Tuning a nanobody against a bacterial FabA/FabZ-type dehydratase, one edit at a time

Our target is the beta-hydroxyacyl-(acyl-carrier-protein) dehydratase FabA/FabZ, a bacterial enzyme of fatty acid synthesis. The binder is a nanobody, and both chains are numbered straight through from the first residue shown. The structures here are computed, and so are the binding effects: plausible, but predictions only.

The target sequence: MDPLKQALELLPHGPEFRFLDRLVSLEPGQRGSGEYTVRGDESFLHGHFPGRPLFPGVLLVEAAAQLAGTVAQSDPLLMPLPGLKLTALRSVKILGTARPGEVIHLEARITGRMGNLVQAEGTARVNGEPRSSRGNGSCERKGGDARRVDAQRRSSGDSGGVRV

The starting nanobody: QVQLQESGGGLVQAGGSLRLSCAASGRTSNIFRMGWYRQAPGKERELVATIVFNVIIYYADSVRGRFTIARDNAKNTVYLQMNSLNPEDTAVYYCNAFSWVGGSFPVDQYWGQGTQVTVSS

Folding the sequences together gives this model.
Amino acid sequence: MDPLKQALELLPHGPEFRFLDRLVSLEPGQRGSGEYTVRGDESFLHGHFPGRPLFPGVLLVEAAAQLAGTVAQSDPLLMPLPGLKLTALRSVKILGTARPGEVIHLEARITGRMGNLVQAEGTARVNGEPRSSRGNGSCERKGGDARRVDAQRRSSGDSGGVRV
Amino acid sequence: QVQLQESGGGLVQAGGSLRLSCAASGRTSNIFRMGWYRQAPGKERELVATIVFNVIIYYADSVRGRFTIARDNAKNTVYLQMNSLNPEDTAVYYCNAFSWVGGSFPVDQYWGQGTQVTVSS
């Protein structure tokens, strides 16, 4: 069967807060891509907005961060980071969002590691169009064995979409 | 919250084969990485093989091509098939697992008690 489907089932998020339905590619510790289909029955859509459900733009950022964390923890040559948490966001632009029935395409790339700090970039697109982020941006994830380290920010190339 | 129980060790002639098993019990749904380490007398524990997300597999150079790791998620069990064994493979072999803590990215690490593998010349 699809080995990346099995990897998805091992992700740490519960189904109500997991914004990855499919892992499309995974280069361990370096980059990955995935998808989330907006079903329309997600509980948070009842209030966002009544009668007109729209996937919240902030959850596009969360989706990209979930993929980045998965990529960061996937390197078999490194000990998993025991306290990997999202600690900083930079240059995030939300240019649109997704409706029920649409597929959000996610990409994440690890751009640096410094001690317990992991820096990553992420994008989210619908039908090839960016739905959040334009310009340079990064998603920073922090990890450590016993201590937390504040995240540092790094810019990357311009592609449009969610930049985390 | 996770217990690991190894089995399958023993005495074997050089050139022979053994298959180690490690059954995980407890809160196993959050285990995303399992692997095998070994420790020979007077040496430091070293990584032998690991499997991450059931798709990413690493082998130490000393065992590549001779050992195979596989995970059966339905049984929460990881296996190490060891072929073409030589006396330098003699060690206590430890099962290792990493799990997410509370459904988040922080991790816990677990070890089994170890199983002895002795390869005679």

Let's look at how this starting design sits. All three of its variable loops reach the target. In CDR1, binder F32 and R33 lie against target P80, and the R33 side chain hydrogen-bonds to the backbone of target P76 and L78. In CDR2, binder F53 sits between two target helices, touching A7, T70 and S74, with L11 close by. Binder I56 fills a spot lined by target L26, P28, S74 and P76. In CDR3, binder W100 reaches target P12 and Q73 and hydrogen-bonds through its side chain to the backbone of L10, while F105, P106 and V107 run along the target loop that ends near G83 and L84. Each candidate below changes one residue of the running best, so try guessing each result before you hear it.

1. The first candidate is V107I, in CDR3. The old valine rests on target P80 and P82 and pairs backbone to backbone with P82. The short version for V107I: likely no change, so the starting design stays the running best. The isoleucine touches target P80, L81 and P82, but the modelled backbone pairing is gone. One greasy side chain has replaced another, which probably explains the small effect.

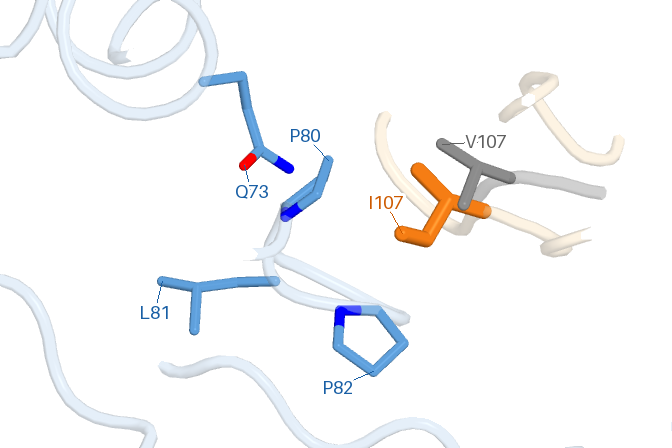
Close-up of V107I, with the old side chain in gray, the new one in orange, and target residues Q73, P80, L81 and P82 in blue. Only one of the repeated predictions is pictured each time, with dashes for its possible hydrogen bonds; the text goes by what most predictions agree on, which may be fewer bonds.

2. Next, S104F, also in CDR3. The old serine makes only slight contact with target P12. Swapped into the running best, the S104F change is predicted to leave binding unaltered, and the running best stays put. The phenylalanine does find new neighbours, target H13, A65, K85 and L86. Extra contact, then, without a predicted gain; the contacts alone don't tell us why.

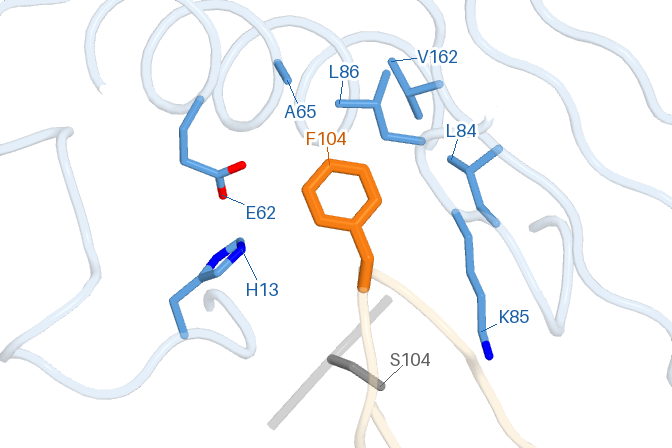
Close-up of S104F, with target residues H13, E62, A65, L84, K85, L86 and V162 drawn.

3. Now to CDR2 and F53I. The old phenylalanine touches target A7, L11, T70 and S74. F53I — predicted call: worse. We don't carry it forward. The model doesn't settle on a trustworthy placement for this candidate, so there are no new contacts to interpret. A plausible reading is that isoleucine, smaller and without an aromatic ring, fills this spot less well.

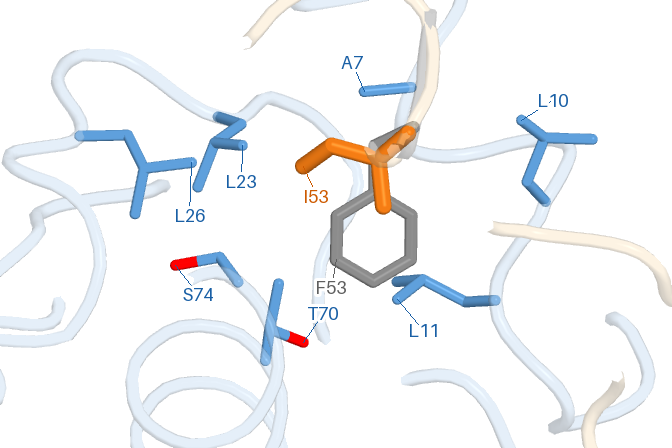
Close-up of F53I, with target residues A7, L10, L11, L23, L26, T70 and S74 drawn.

4. Same position, different edit: F53Y. The residue being replaced is again the phenylalanine against target A7, L11, T70 and S74. The short version for F53Y: likely better binding, and it becomes the running best. The tyrosine keeps all those contacts, adds target L26, and hydrogen-bonds through its side chain to the backbone of T70. Nearby, binder N54 trades its contact with target L10 for a hydrogen bond to Q6. The likely benefit is an aromatic ring kept and a polar group added, though the neighbours shift too.

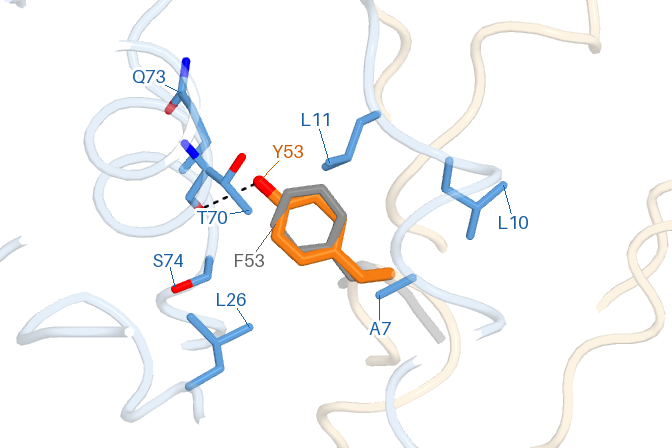
Close-up of F53Y, with target residues A7, L10, L11, L26, T70, Q73 and S74 drawn.

5. Back to CDR3 with V107T. In the running best, the valine touches target P80 and shares a backbone-to-backbone hydrogen bond with P82. Swapped into the running best, the V107T change is predicted to impair binding, so we leave it behind. The threonine keeps the backbone bond but loses the contact with target P80. Binder N54 also loses its bond to target Q6. Perhaps a more polar side chain simply suits this proline-rich stretch less well.

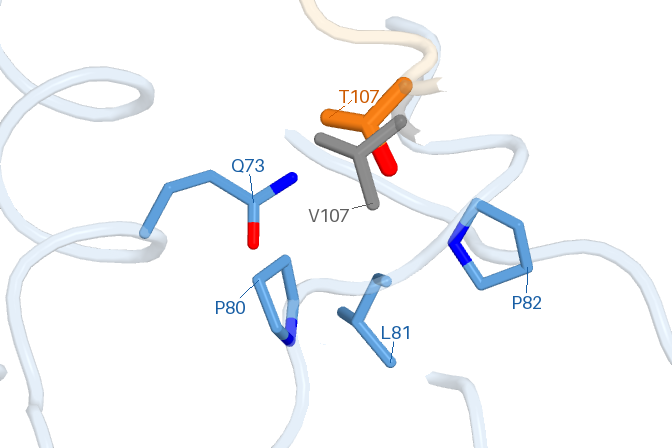
Close-up of V107T, with target residues Q73, P80, L81 and P82 drawn.

6. One residue earlier sits P106, and the edit is P106D. The old proline lies against target G83 and K85. P106D — predicted call: better, and by a large margin. It is the new running best. The aspartate stays against target G83 and hydrogen-bonds through its side chain to that residue's backbone. Binder N54 regains target L10, while V107 gives up its backbone bond to P82. The likely gain is a polar bond that proline's side chain cannot make.

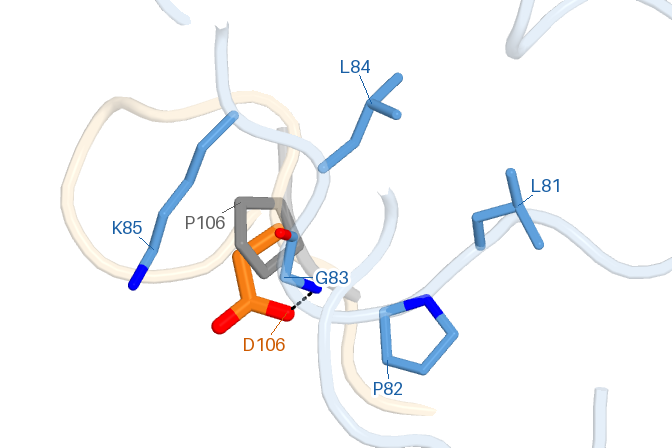
Close-up of P106D, with target residues L81, P82, G83, L84 and K85 drawn.

7. In CDR2 again, V55L. The old valine sits at the edge of the first target helix, only lightly in touch with P3, L4, Q6 and A7. The short version for V55L: likely worse binding, and the running best holds. The leucine actually makes firmer contact with target P3, L4 and A7, but binder N54 loses L10. The larger side chain may disturb its neighbour, though these contacts don't fully explain the result.

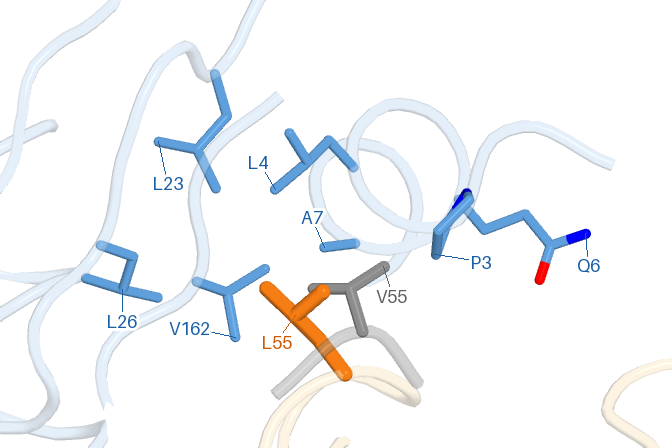
Close-up of V55L, with target residues P3, L4, Q6, A7, L23, L26 and V162 drawn.

8. Over to CDR1 for I31T. The old isoleucine is at the rim, with at most a faint contact to target L10. Swapped into the running best, the I31T change is not predicted to alter binding, and nothing is carried forward. The threonine has the same faint contact. With so little target nearby, a change in polarity probably has little to act on.

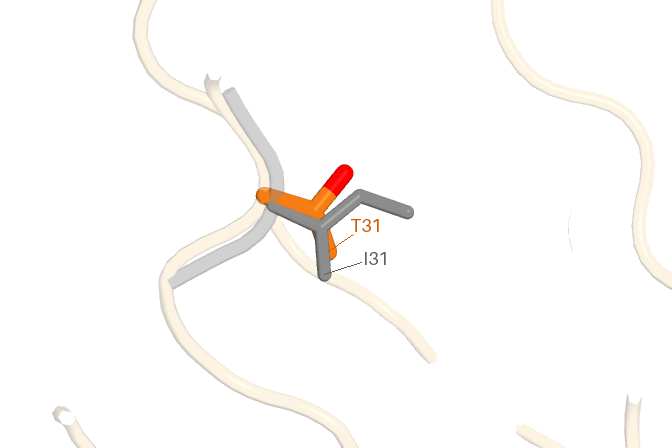
Close-up of I31T, where no target residue is close enough to be drawn.

9. Now W100V, in CDR3. The old tryptophan lies against target P12 and Q73, and its side chain hydrogen-bonds to the backbone of L10. W100V — predicted call: worse, and by a large margin. The running best stays. The valine keeps only target P12. Elsewhere, binder Y53 loses L26 and its bond to T70, and N54 loses L10. Valine is much smaller and has no side-chain group to hydrogen-bond, which likely accounts for much of the loss.

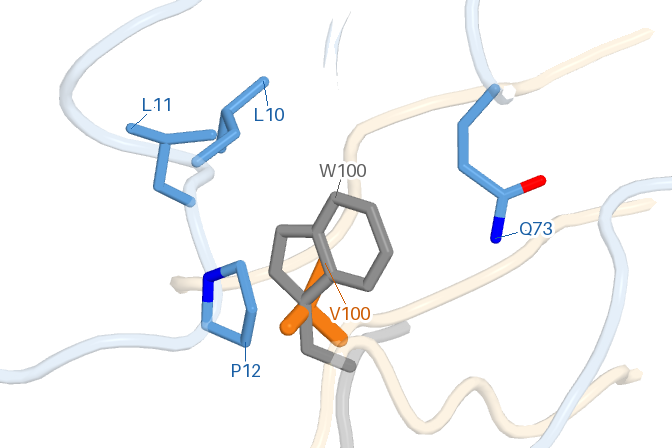
Close-up of W100V, with target residues L10, L11, P12 and Q73 drawn.

10. Then F105W. The old phenylalanine is surrounded by target P12, H13, Q66, G69, T70, Q73 and L84, and its own backbone hydrogen-bonds to Q73. The short version for F105W: likely worse binding, so we keep the phenylalanine. The tryptophan holds most of those contacts but drops target Q66, and its backbone now pairs with G83 instead of Q73. Binder D106 no longer rests against G83. Tryptophan's extra bulk is the likely problem.

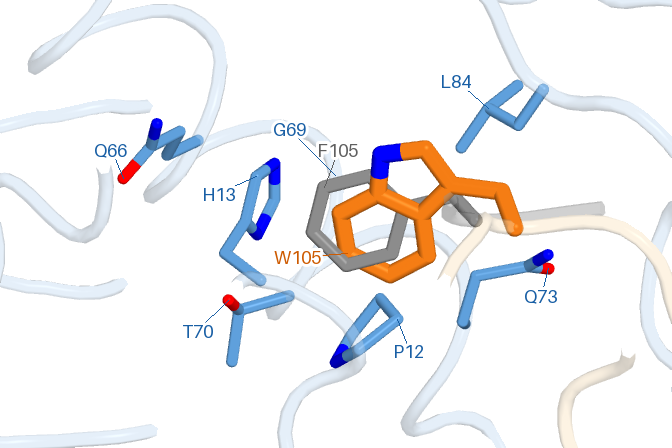
Close-up of F105W, with target residues P12, H13, Q66, G69, T70, Q73 and L84 drawn.

11. Position 53 returns with Y53L. The tyrosine touches target A7, L11, L26, T70 and S74 and hydrogen-bonds to the backbone of T70. Swapped into the running best, the Y53L change is predicted to make no difference to binding, and the tyrosine stays. The leucine touches only target A7 and L10, while binder Y37 picks up M79. Several contacts vanish without a predicted cost, and the model doesn't show what makes up for them.

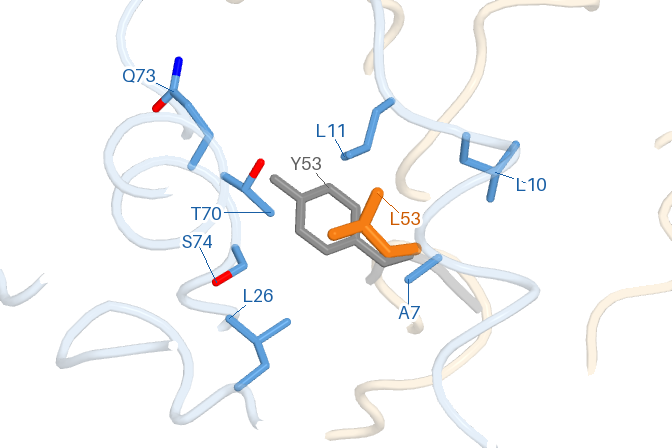
Close-up of Y53L, with target residues A7, L10, L11, L26, T70, Q73 and S74 drawn.

12. Position 106 again, now D106Y. The aspartate touches target G83 and hydrogen-bonds to its backbone. D106Y — predicted call: no difference. The aspartate remains in the running best. The tyrosine rests on target G83 and K85 and hydrogen-bonds to K85, and binder V107 recovers its backbone bond with P82. One polar contact seems to stand in for another.

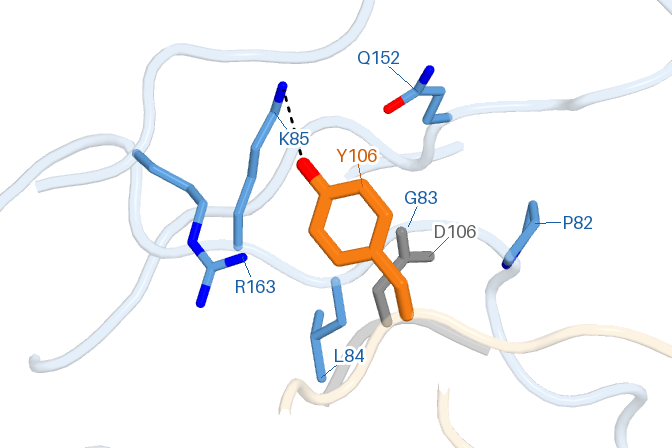
Close-up of D106Y, with target residues P82, G83, L84, K85, Q152 and R163 drawn.

13. The next candidate is F105T. The phenylalanine, as before, is enclosed by target P12, H13, Q66, G69, T70, Q73 and L84, with its backbone bonded to Q73. The short version for F105T: likely worse binding, and it is not kept. The threonine touches just target P12 and G83, with hydrogen bonds to the backbone of G83 and L84. Binder Y53 also loses its bond to T70. New polar bonds probably don't repay the loss of a large aromatic side chain.

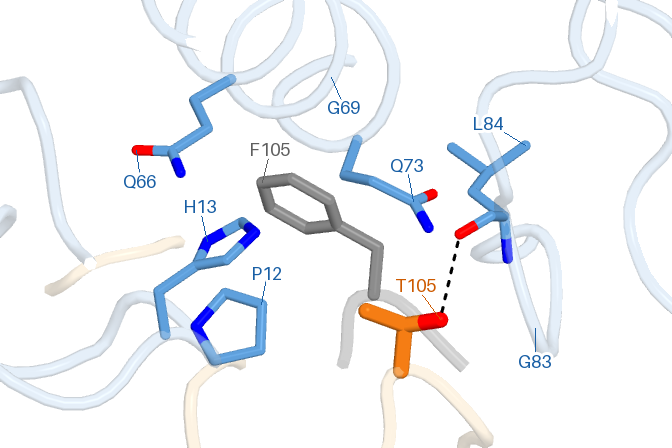
Close-up of F105T, with target residues P12, H13, Q66, G69, Q73, G83 and L84 drawn.

14. In CDR2, I56K. The isoleucine nestles against target L26, P28, S74 and P76. Swapped into the running best, the I56K change is predicted to impair binding badly, so the isoleucine stays. The lysine still touches target L26 and P28 and hydrogen-bonds to the backbone of L26, but S74 and P76 are lost. Putting a positive charge in a mostly greasy spot is the likely cost.

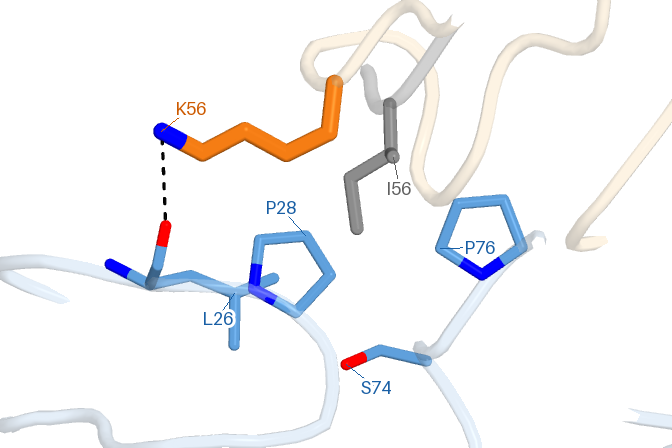
Close-up of I56K, with target residues L26, P28, S74 and P76 drawn.

15. Last, V107I once more, now on the improved background. Here the valine touches target P80 and P82, without the backbone bond it had at the start. V107I — predicted call: no difference, and the valine stays. The isoleucine touches the same two prolines, which fits a swap of like for like.

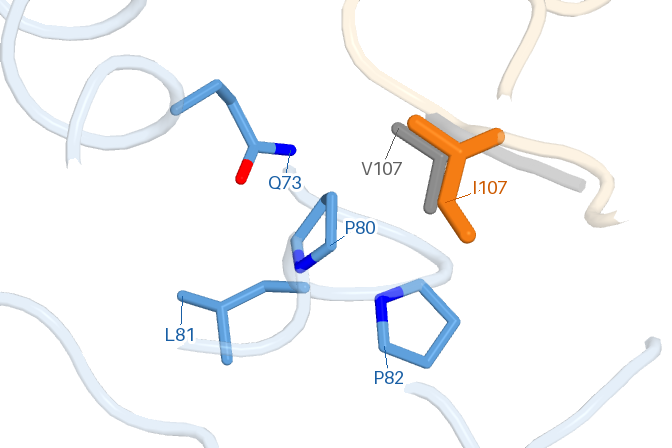
Close-up of V107I in the later background, with target residues Q73, P80, L81 and P82 drawn.

So the overall best is the design carrying F53Y/P106D, predicted to bind far better than the starting one.

The final nanobody: QVQLQESGGGLVQAGGSLRLSCAASGRTSNIFRMGWYRQAPGKERELVATIVYNVIIYYADSVRGRFTIARDNAKNTVYLQMNSLNPEDTAVYYCNAFSWVGGSFDVDQYWGQGTQVTVSS

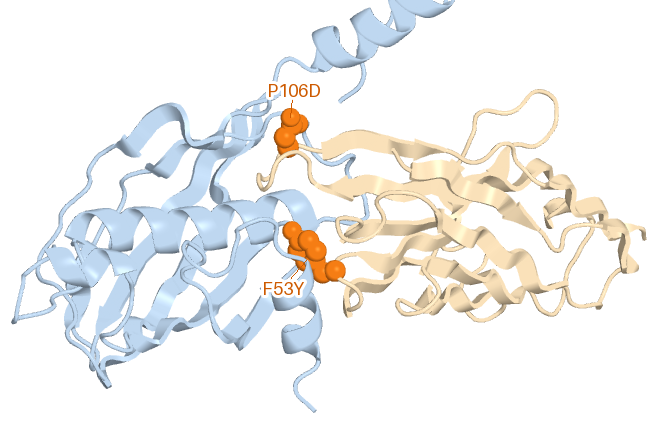
The whole final complex, target in pale blue and binder in pale orange, with the side chains that differ from the start shown as orange spheres.

What does this target want from a binder? The predictions favor a large aromatic at position 100 that can also hydrogen-bond, as tryptophan does beside target L10, P12 and Q73; avoid shrinking it to valine. They favor phenylalanine at 105, since both the bulkier tryptophan and the small, polar threonine look worse. At 56, keep a greasy side chain against target L26, P28 and P76, and avoid lysine. At 107, valine and isoleucine look interchangeable beside the target prolines, and threonine looks worse.

At 106, a side chain that can hydrogen-bond near target G83 and K85 seems preferable to proline; aspartate and tyrosine come out alike, so a negative charge is not clearly needed. Position 53 is less settled. Tyrosine improves on phenylalanine, and isoleucine looks poor, yet leucine matches tyrosine in the later background, so the hydrogen bond to T70 may not be essential. At 55, keep valine rather than leucine. At the rim, positions 31 and 104 tolerated the edits tried, and the extra contacts at 104 bought nothing. More contact, in short, is not by itself a reason to expect better binding.